Side-chain replacements in a minibinder against a DUF86 protein

The surface covered by the binder was mostly helical, with acidic, basic and nonpolar side chains close together and a tyrosine-bearing loop alongside. It belonged to a DUF86 domain-containing protein from Candidatus Roizmanbacteria, of which the sequence shown may be one domain.

Target sequence: MKRKGLERIIHIKECIEKILNATRTTTRAGLENDDILFTALTRWIEIIGEAAKYVPDEIVSAFPQIPWKEMAGMRDIVAHDYDDVDVDEIWNVVQKDIPLLKTELDKIPIT

Starting design, an 86-residue minibinder: MSEEEEREAIAREIEEKLNVPQILVQAVLRKRLRFVKAQLDAVDASGLSEEEKEEEKAELRRLADGFKAESDAAMAVINEARDALN

The binder's first helix lay across the target's Asp35, Ile36, Thr39, Ala40 and Arg43, while its second helix reached the target's loop residue Tyr82. All structures and changes in binding described here were predicted by computer, not measured. Each variant was made from the baseline, meaning the best design up to that point, and compared with it. Replacements always refer to the binder.

As far as predicted binding went, p.Asn19Asp was beneficial. In the binder's first helix, Asn19 had packed against the target's Arg43 and formed a hydrogen bond with it. Aspartate, nearly identical in shape, kept the packing and made a salt bridge. Pairing the arginine with a full negative charge probably explained the gain. Elsewhere, the binder's Arg30 gained packing against the target's Asp35, and its Glu16 lost a salt bridge to the target's Lys18. This variant became the baseline.

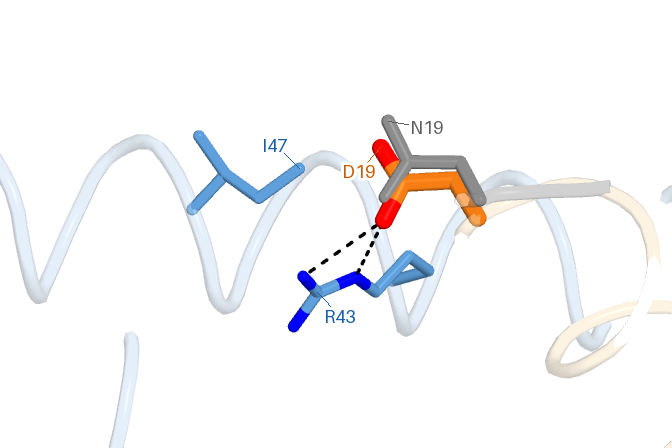
The p.Asn19Asp replacement beside target Arg43 and Ile47, with the old side chain in gray, the new one in orange and target residues in blue. In every panel, a dashed line is a polar contact in that particular model; the text goes by what most predictions agree on, which may be fewer bonds.

The p.Arg30Asp variant was assessed, and the computed verdict was strongly detrimental. From the first helix, Arg30 had made a salt bridge with the target's Asp35, donated a hydrogen bond to the backbone of its Glu32, and lain against its Asp35, Phe38 and Thr39. The variant could not be placed reliably on the target. Aspartate was presumably too short for these contacts and brought negative charge to an acidic patch. The baseline stood.

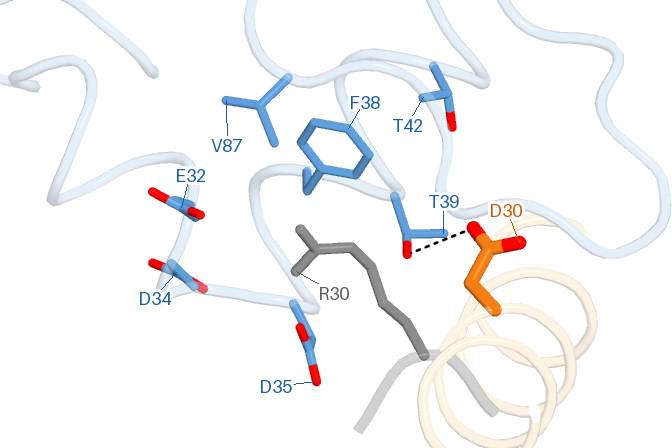
The p.Arg30Asp replacement among target residues including Glu32, Asp35, Phe38 and Thr39.

The prediction for p.Gln22Glu/p.Arg30Gln was that it seemed to hurt binding badly, and it was dropped. In the first helix, Gln22 had rested against the target's Arg43, and no dependable bound arrangement emerged to show what glutamate did there. Glutamine at position 30 could still donate hydrogen bonds but could not form a salt bridge with the target's Asp35. That loss was a plausible cause, although the two replacements were not separated.

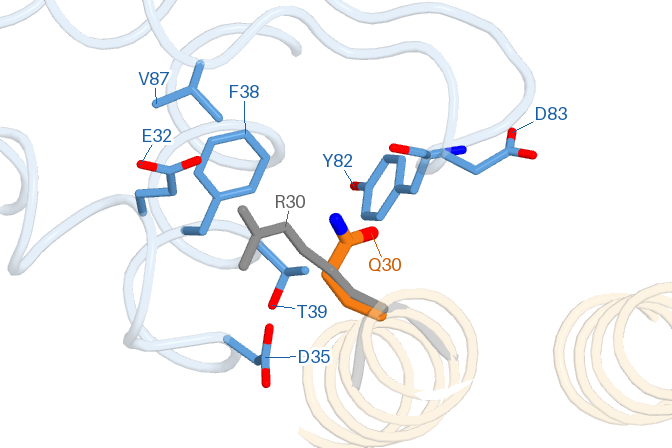
The p.Arg30Gln replacement, laid onto the earlier design's pose, near target Glu32, Asp35, Phe38 and Thr39.

For modelled binding, p.Gln26Asn/p.Arg82Val was highly detrimental. Gln26, in the first helix, had touched the target's Thr39 and Tyr82 and hydrogen-bonded to the tyrosine. The binder's own Arg82, in the second helix, had sat near the like charge of the target's Arg43. The variant's position on the target was uncertain. Asparagine may have fallen short of its partners, or valine, a poor helix former, may have unsettled the binder. Neither was kept.

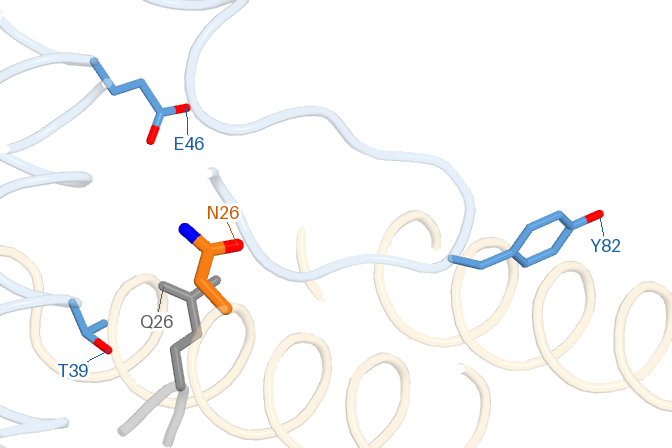
The p.Gln26Asn replacement with target Thr39, Glu46 and Tyr82.

On evaluation, p.Ile23Thr received a predicted verdict of very harmful. Ile23, in the first helix, had nestled against the target's Thr39, Ala40 and Arg43, with a backbone hydrogen bond to Thr39. With threonine, no convincing complex was obtained. Threonine is branched like isoleucine but smaller and more polar, which suggested that this spot needed nonpolar bulk. Isoleucine stayed.

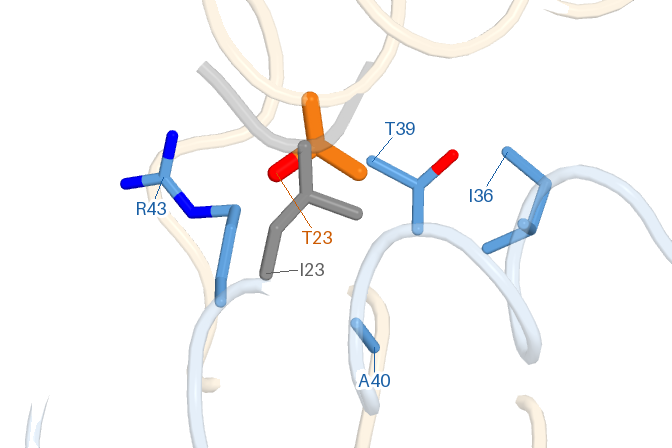
The p.Ile23Thr replacement facing target Ile36, Thr39, Ala40 and Arg43.

According to the model, p.Ala27Asp appeared to weaken binding greatly. One helical turn beyond Ile23, the methyl group of Ala27 had fitted against the target's Asp35, Ile36 and Thr39. The variant found no trustworthy binding position. A larger side chain probably crowded this close approach, and its negative charge would have been unwelcome beside the target's Asp35. It was discarded.

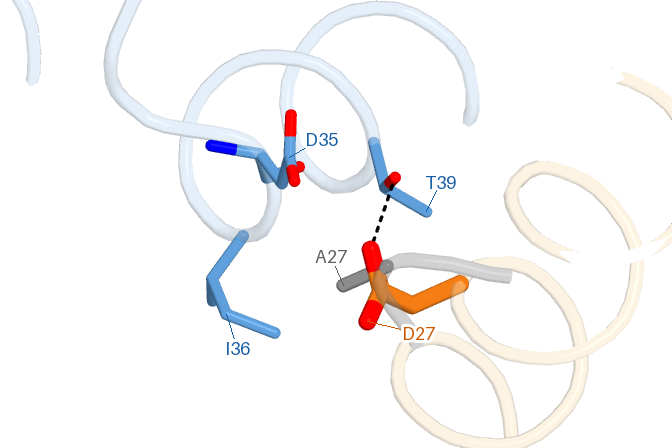
The p.Ala27Asp replacement beside target Asp35, Ile36 and Thr39.

In terms of expected binding, p.Ile23Asn/p.Ala27Met was severely detrimental and was not retained. Again the binder could not be located with confidence. Asparagine put a polar amide where isoleucine had covered the target's Thr39 and Ala40, while methionine put a long chain where alanine had met the target's Ile36. Either lost nonpolar contact or crowding could have been responsible.

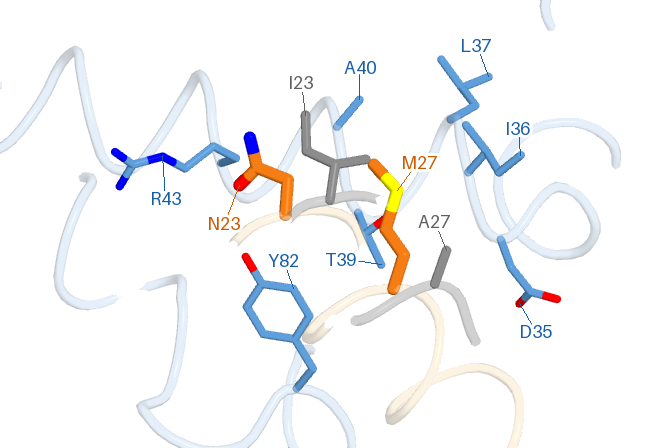
The p.Ile23Asn/p.Ala27Met replacements, laid onto the earlier design's pose, near target Asp35, Ile36, Thr39, Ala40 and Arg43.

For the p.Ala27Gly/p.Lys31Ala variant, the computed verdict was inconsequential. Glycine only grazed the three target residues that Ala27 had packed against. One turn along, Ala31 settled against the target's Asp35, which lysine had merely brushed, and the binder's Arg30 lost its hydrogen bond to the target's Glu32 backbone. Shrinking position 27 thus seemed tolerable, though Ala31 may have compensated. The baseline was unchanged.

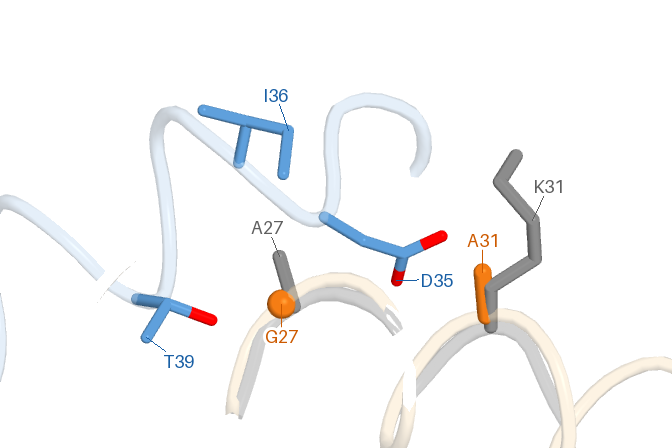
The p.Ala27Gly/p.Lys31Ala replacements with target Asp35, Ile36 and Thr39.

The prediction attached to p.Pro21Ile/p.Glu56Arg was that it seemed to help binding a great deal. Neither position 21, in the first helix, nor position 56, in the second, made lasting contact with the target before or after. Elsewhere, the binder's Asp72 gained packing against the target's Tyr82, and its Gln22 lost packing against the target's Arg43. These shifts did not readily explain so large a gain. Proline lacks a backbone amide hydrogen, so removing it may have regularized the helix, but Arg56 could also have contributed. Both entered the baseline.

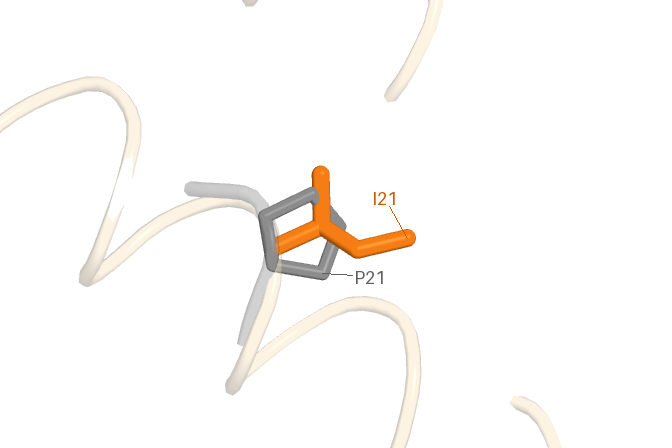
The p.Pro21Ile replacement, with no target residue near enough to be drawn.

Where predicted binding was concerned, p.Lys31Arg/p.Arg82Leu was strongly detrimental. Arg31, like the lysine before it, scarcely reached the target's Asp35. Leu82 removed the like-charge pairing with the target's Arg43 and made no regular contact of its own. The binder's Gln22 gained a hydrogen bond to that arginine, while its Asp72 came away from the target's Tyr82. The contacts left the size of the loss unexplained, and the pair was rejected.

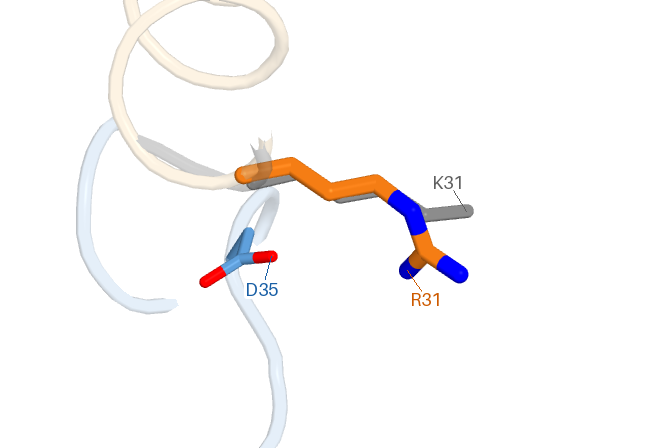
The p.Lys31Arg replacement near target Asp35.

When p.Glu5Gln was assessed, the modelled effect was negligible. Near the start of the first helix, Glu5 had formed a salt bridge with the target's Arg3, and glutamine simply lay against that residue. A charge pair at the rim, probably exposed to water, seemed to be worth little. Glu5 remained.

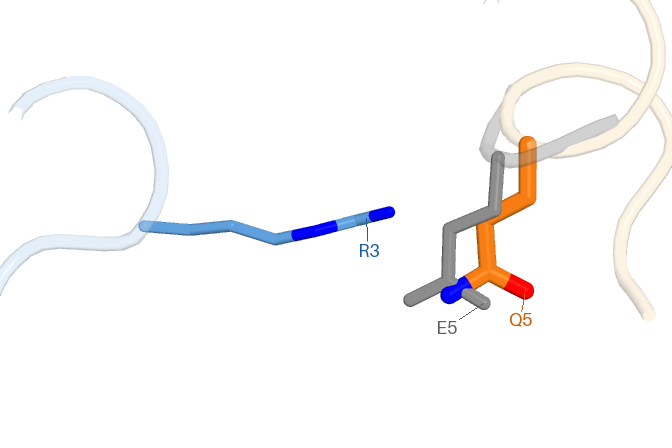
The p.Glu5Gln replacement beside target Arg3.

The computed result for p.Gln26Tyr/p.Ala27Tyr suggested that it hurt binding severely. Tyr26 kept glutamine's contact with the target's Thr39 and added one with its Tyr82. Tyr27 touched the target's Asp35 and Ile36 but lost Thr39. The binder's Arg34 gained a hydrogen bond to the target's Glu32 backbone, while its Lys68 and Asp72 both stopped packing against the target's Tyr82. The two rings may have pushed the binder out of position, though their effects could not be separated. Neither was carried forward.

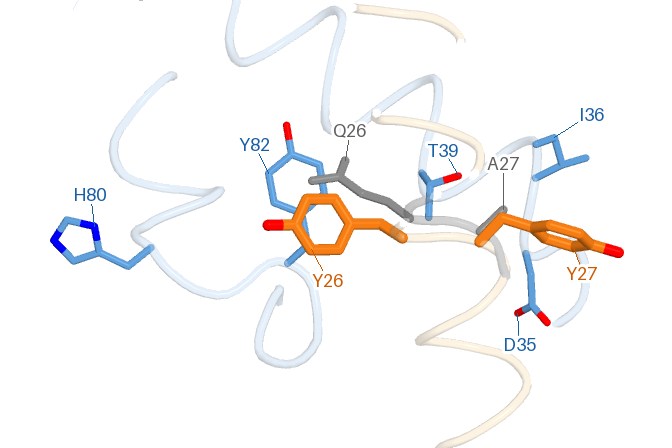
The p.Gln26Tyr/p.Ala27Tyr replacements among target Asp35, Ile36, Thr39, His80 and Tyr82.

As far as modelled binding went, p.Ile23Ser/p.Arg30Tyr was very detrimental, and the baseline held. No reliable complex was predicted. Serine offered little to cover the target's Thr39, Ala40 and Arg43, and tyrosine could not reproduce arginine's salt bridge with the target's Asp35. Both losses echoed earlier variants, and either might have sufficed.

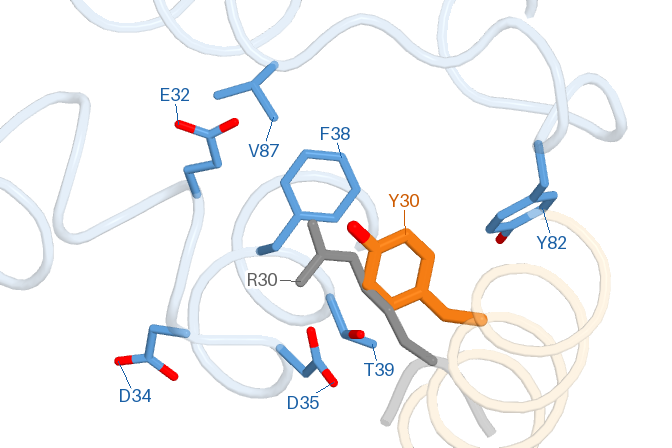
The p.Arg30Tyr replacement near target Glu32, Asp35, Phe38 and Thr39.

The p.Lys68Arg variant drew a predicted verdict of neutral. In the second helix, Lys68 had packed against the target's Tyr82, whereas arginine formed a salt bridge with the neighboring Asp83. The binder's Gln26 gained packing against the tyrosine, but its Asp72 lost both packing and a hydrogen bond there. Gains and losses along this loop apparently balanced, and lysine was kept.

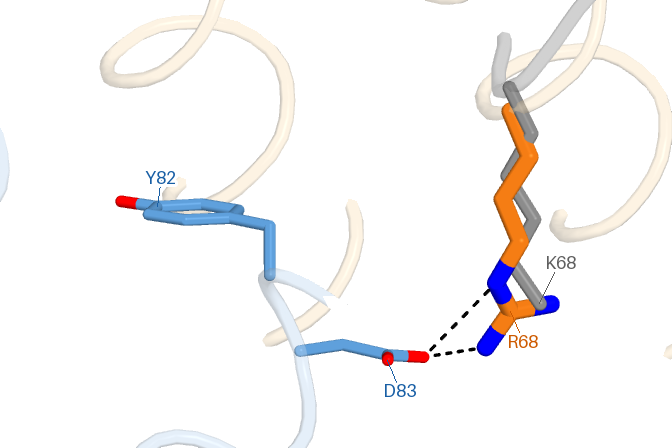
The p.Lys68Arg replacement with target Tyr82 and Asp83.

By prediction, p.Arg12Lys seemed not to matter for binding. Both side chains, projecting from the first helix, made a salt bridge with the target's Glu14. Either long, positively charged residue appeared adequate, and the baseline retained arginine.

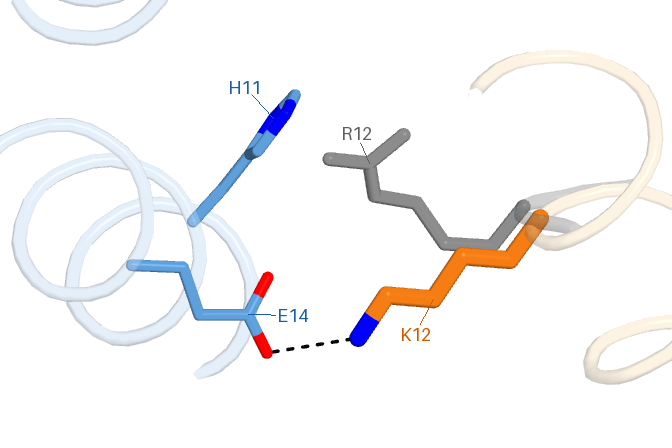
The p.Arg12Lys replacement near target His11 and Glu14.

For expected binding, p.Ala27Thr was detrimental. Threonine kept alanine's packing against the target's Asp35 and Ile36 and exchanged packing against Thr39 for a hydrogen bond. The binder's Gln22 and Lys31 gained contact with the target's Arg43 and Asp35, respectively. However, its Asp72 left the target's Tyr82, and its Glu8 approached the like-charged target Glu7. Even this modest enlargement probably shifted the helix at a cost that the hydrogen bond did not repay. Alanine stayed.

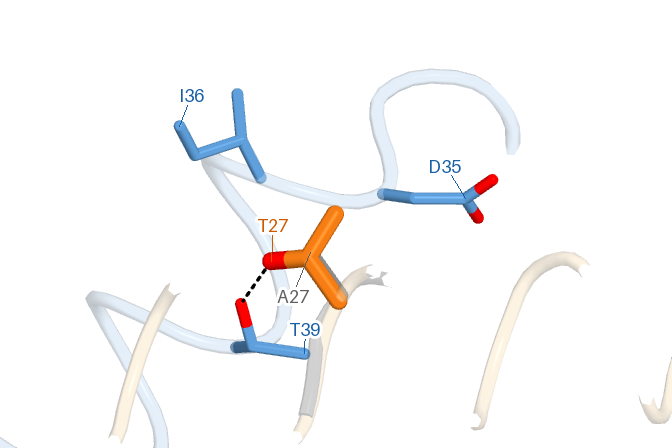
The p.Ala27Thr replacement against target Asp35, Ile36 and Thr39.

The best design overall was therefore p.Asn19Asp/p.Pro21Ile/p.Glu56Arg. It had a confidently modelled interface and was predicted to bind far better than the starting design.

Final sequence: MSEEEEREAIAREIEEKLDVIQILVQAVLRKRLRFVKAQLDAVDASGLSEEEKEERKAELRRLADGFKAESDAAMAVINEARDALN

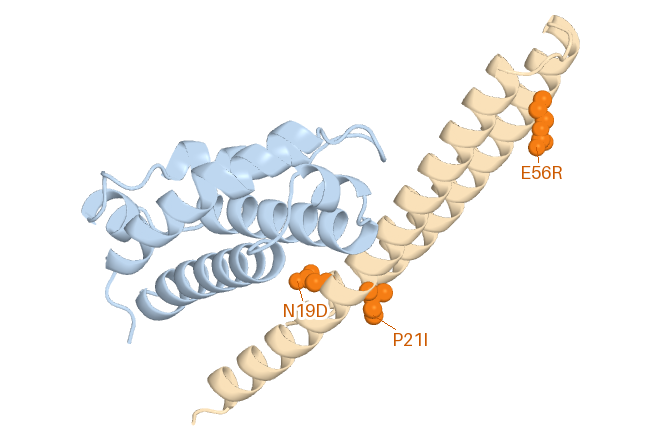
The whole final complex, with the target in pale blue, the binder in pale orange and the side chains that differ from the start as orange spheres.

Taken together, the predictions favored an interface carried by one face of the binder's first helix. They favored aspartate at position 19 to pair with the target's Arg43, and a bulky nonpolar isoleucine at 23 over the target's Thr39 and Ala40. Position 27 called for a very small residue, such as alanine, against the target's Asp35, Ile36 and Thr39. Position 30 called for arginine, which supplied a salt bridge to the target's Asp35, a backbone hydrogen bond and packing. Away from the interface, Ile21 and Arg56 were favored as a pair, while conservative replacements at 5, 12 and 68 made little difference.

The predictions argued against polar residues at 23, anything larger than alanine at 27, and loss of the arginine at 30. Replacements of the binder's Gln26 and Arg82 appeared only in pairs that fared poorly, so they warranted caution without being individually to blame.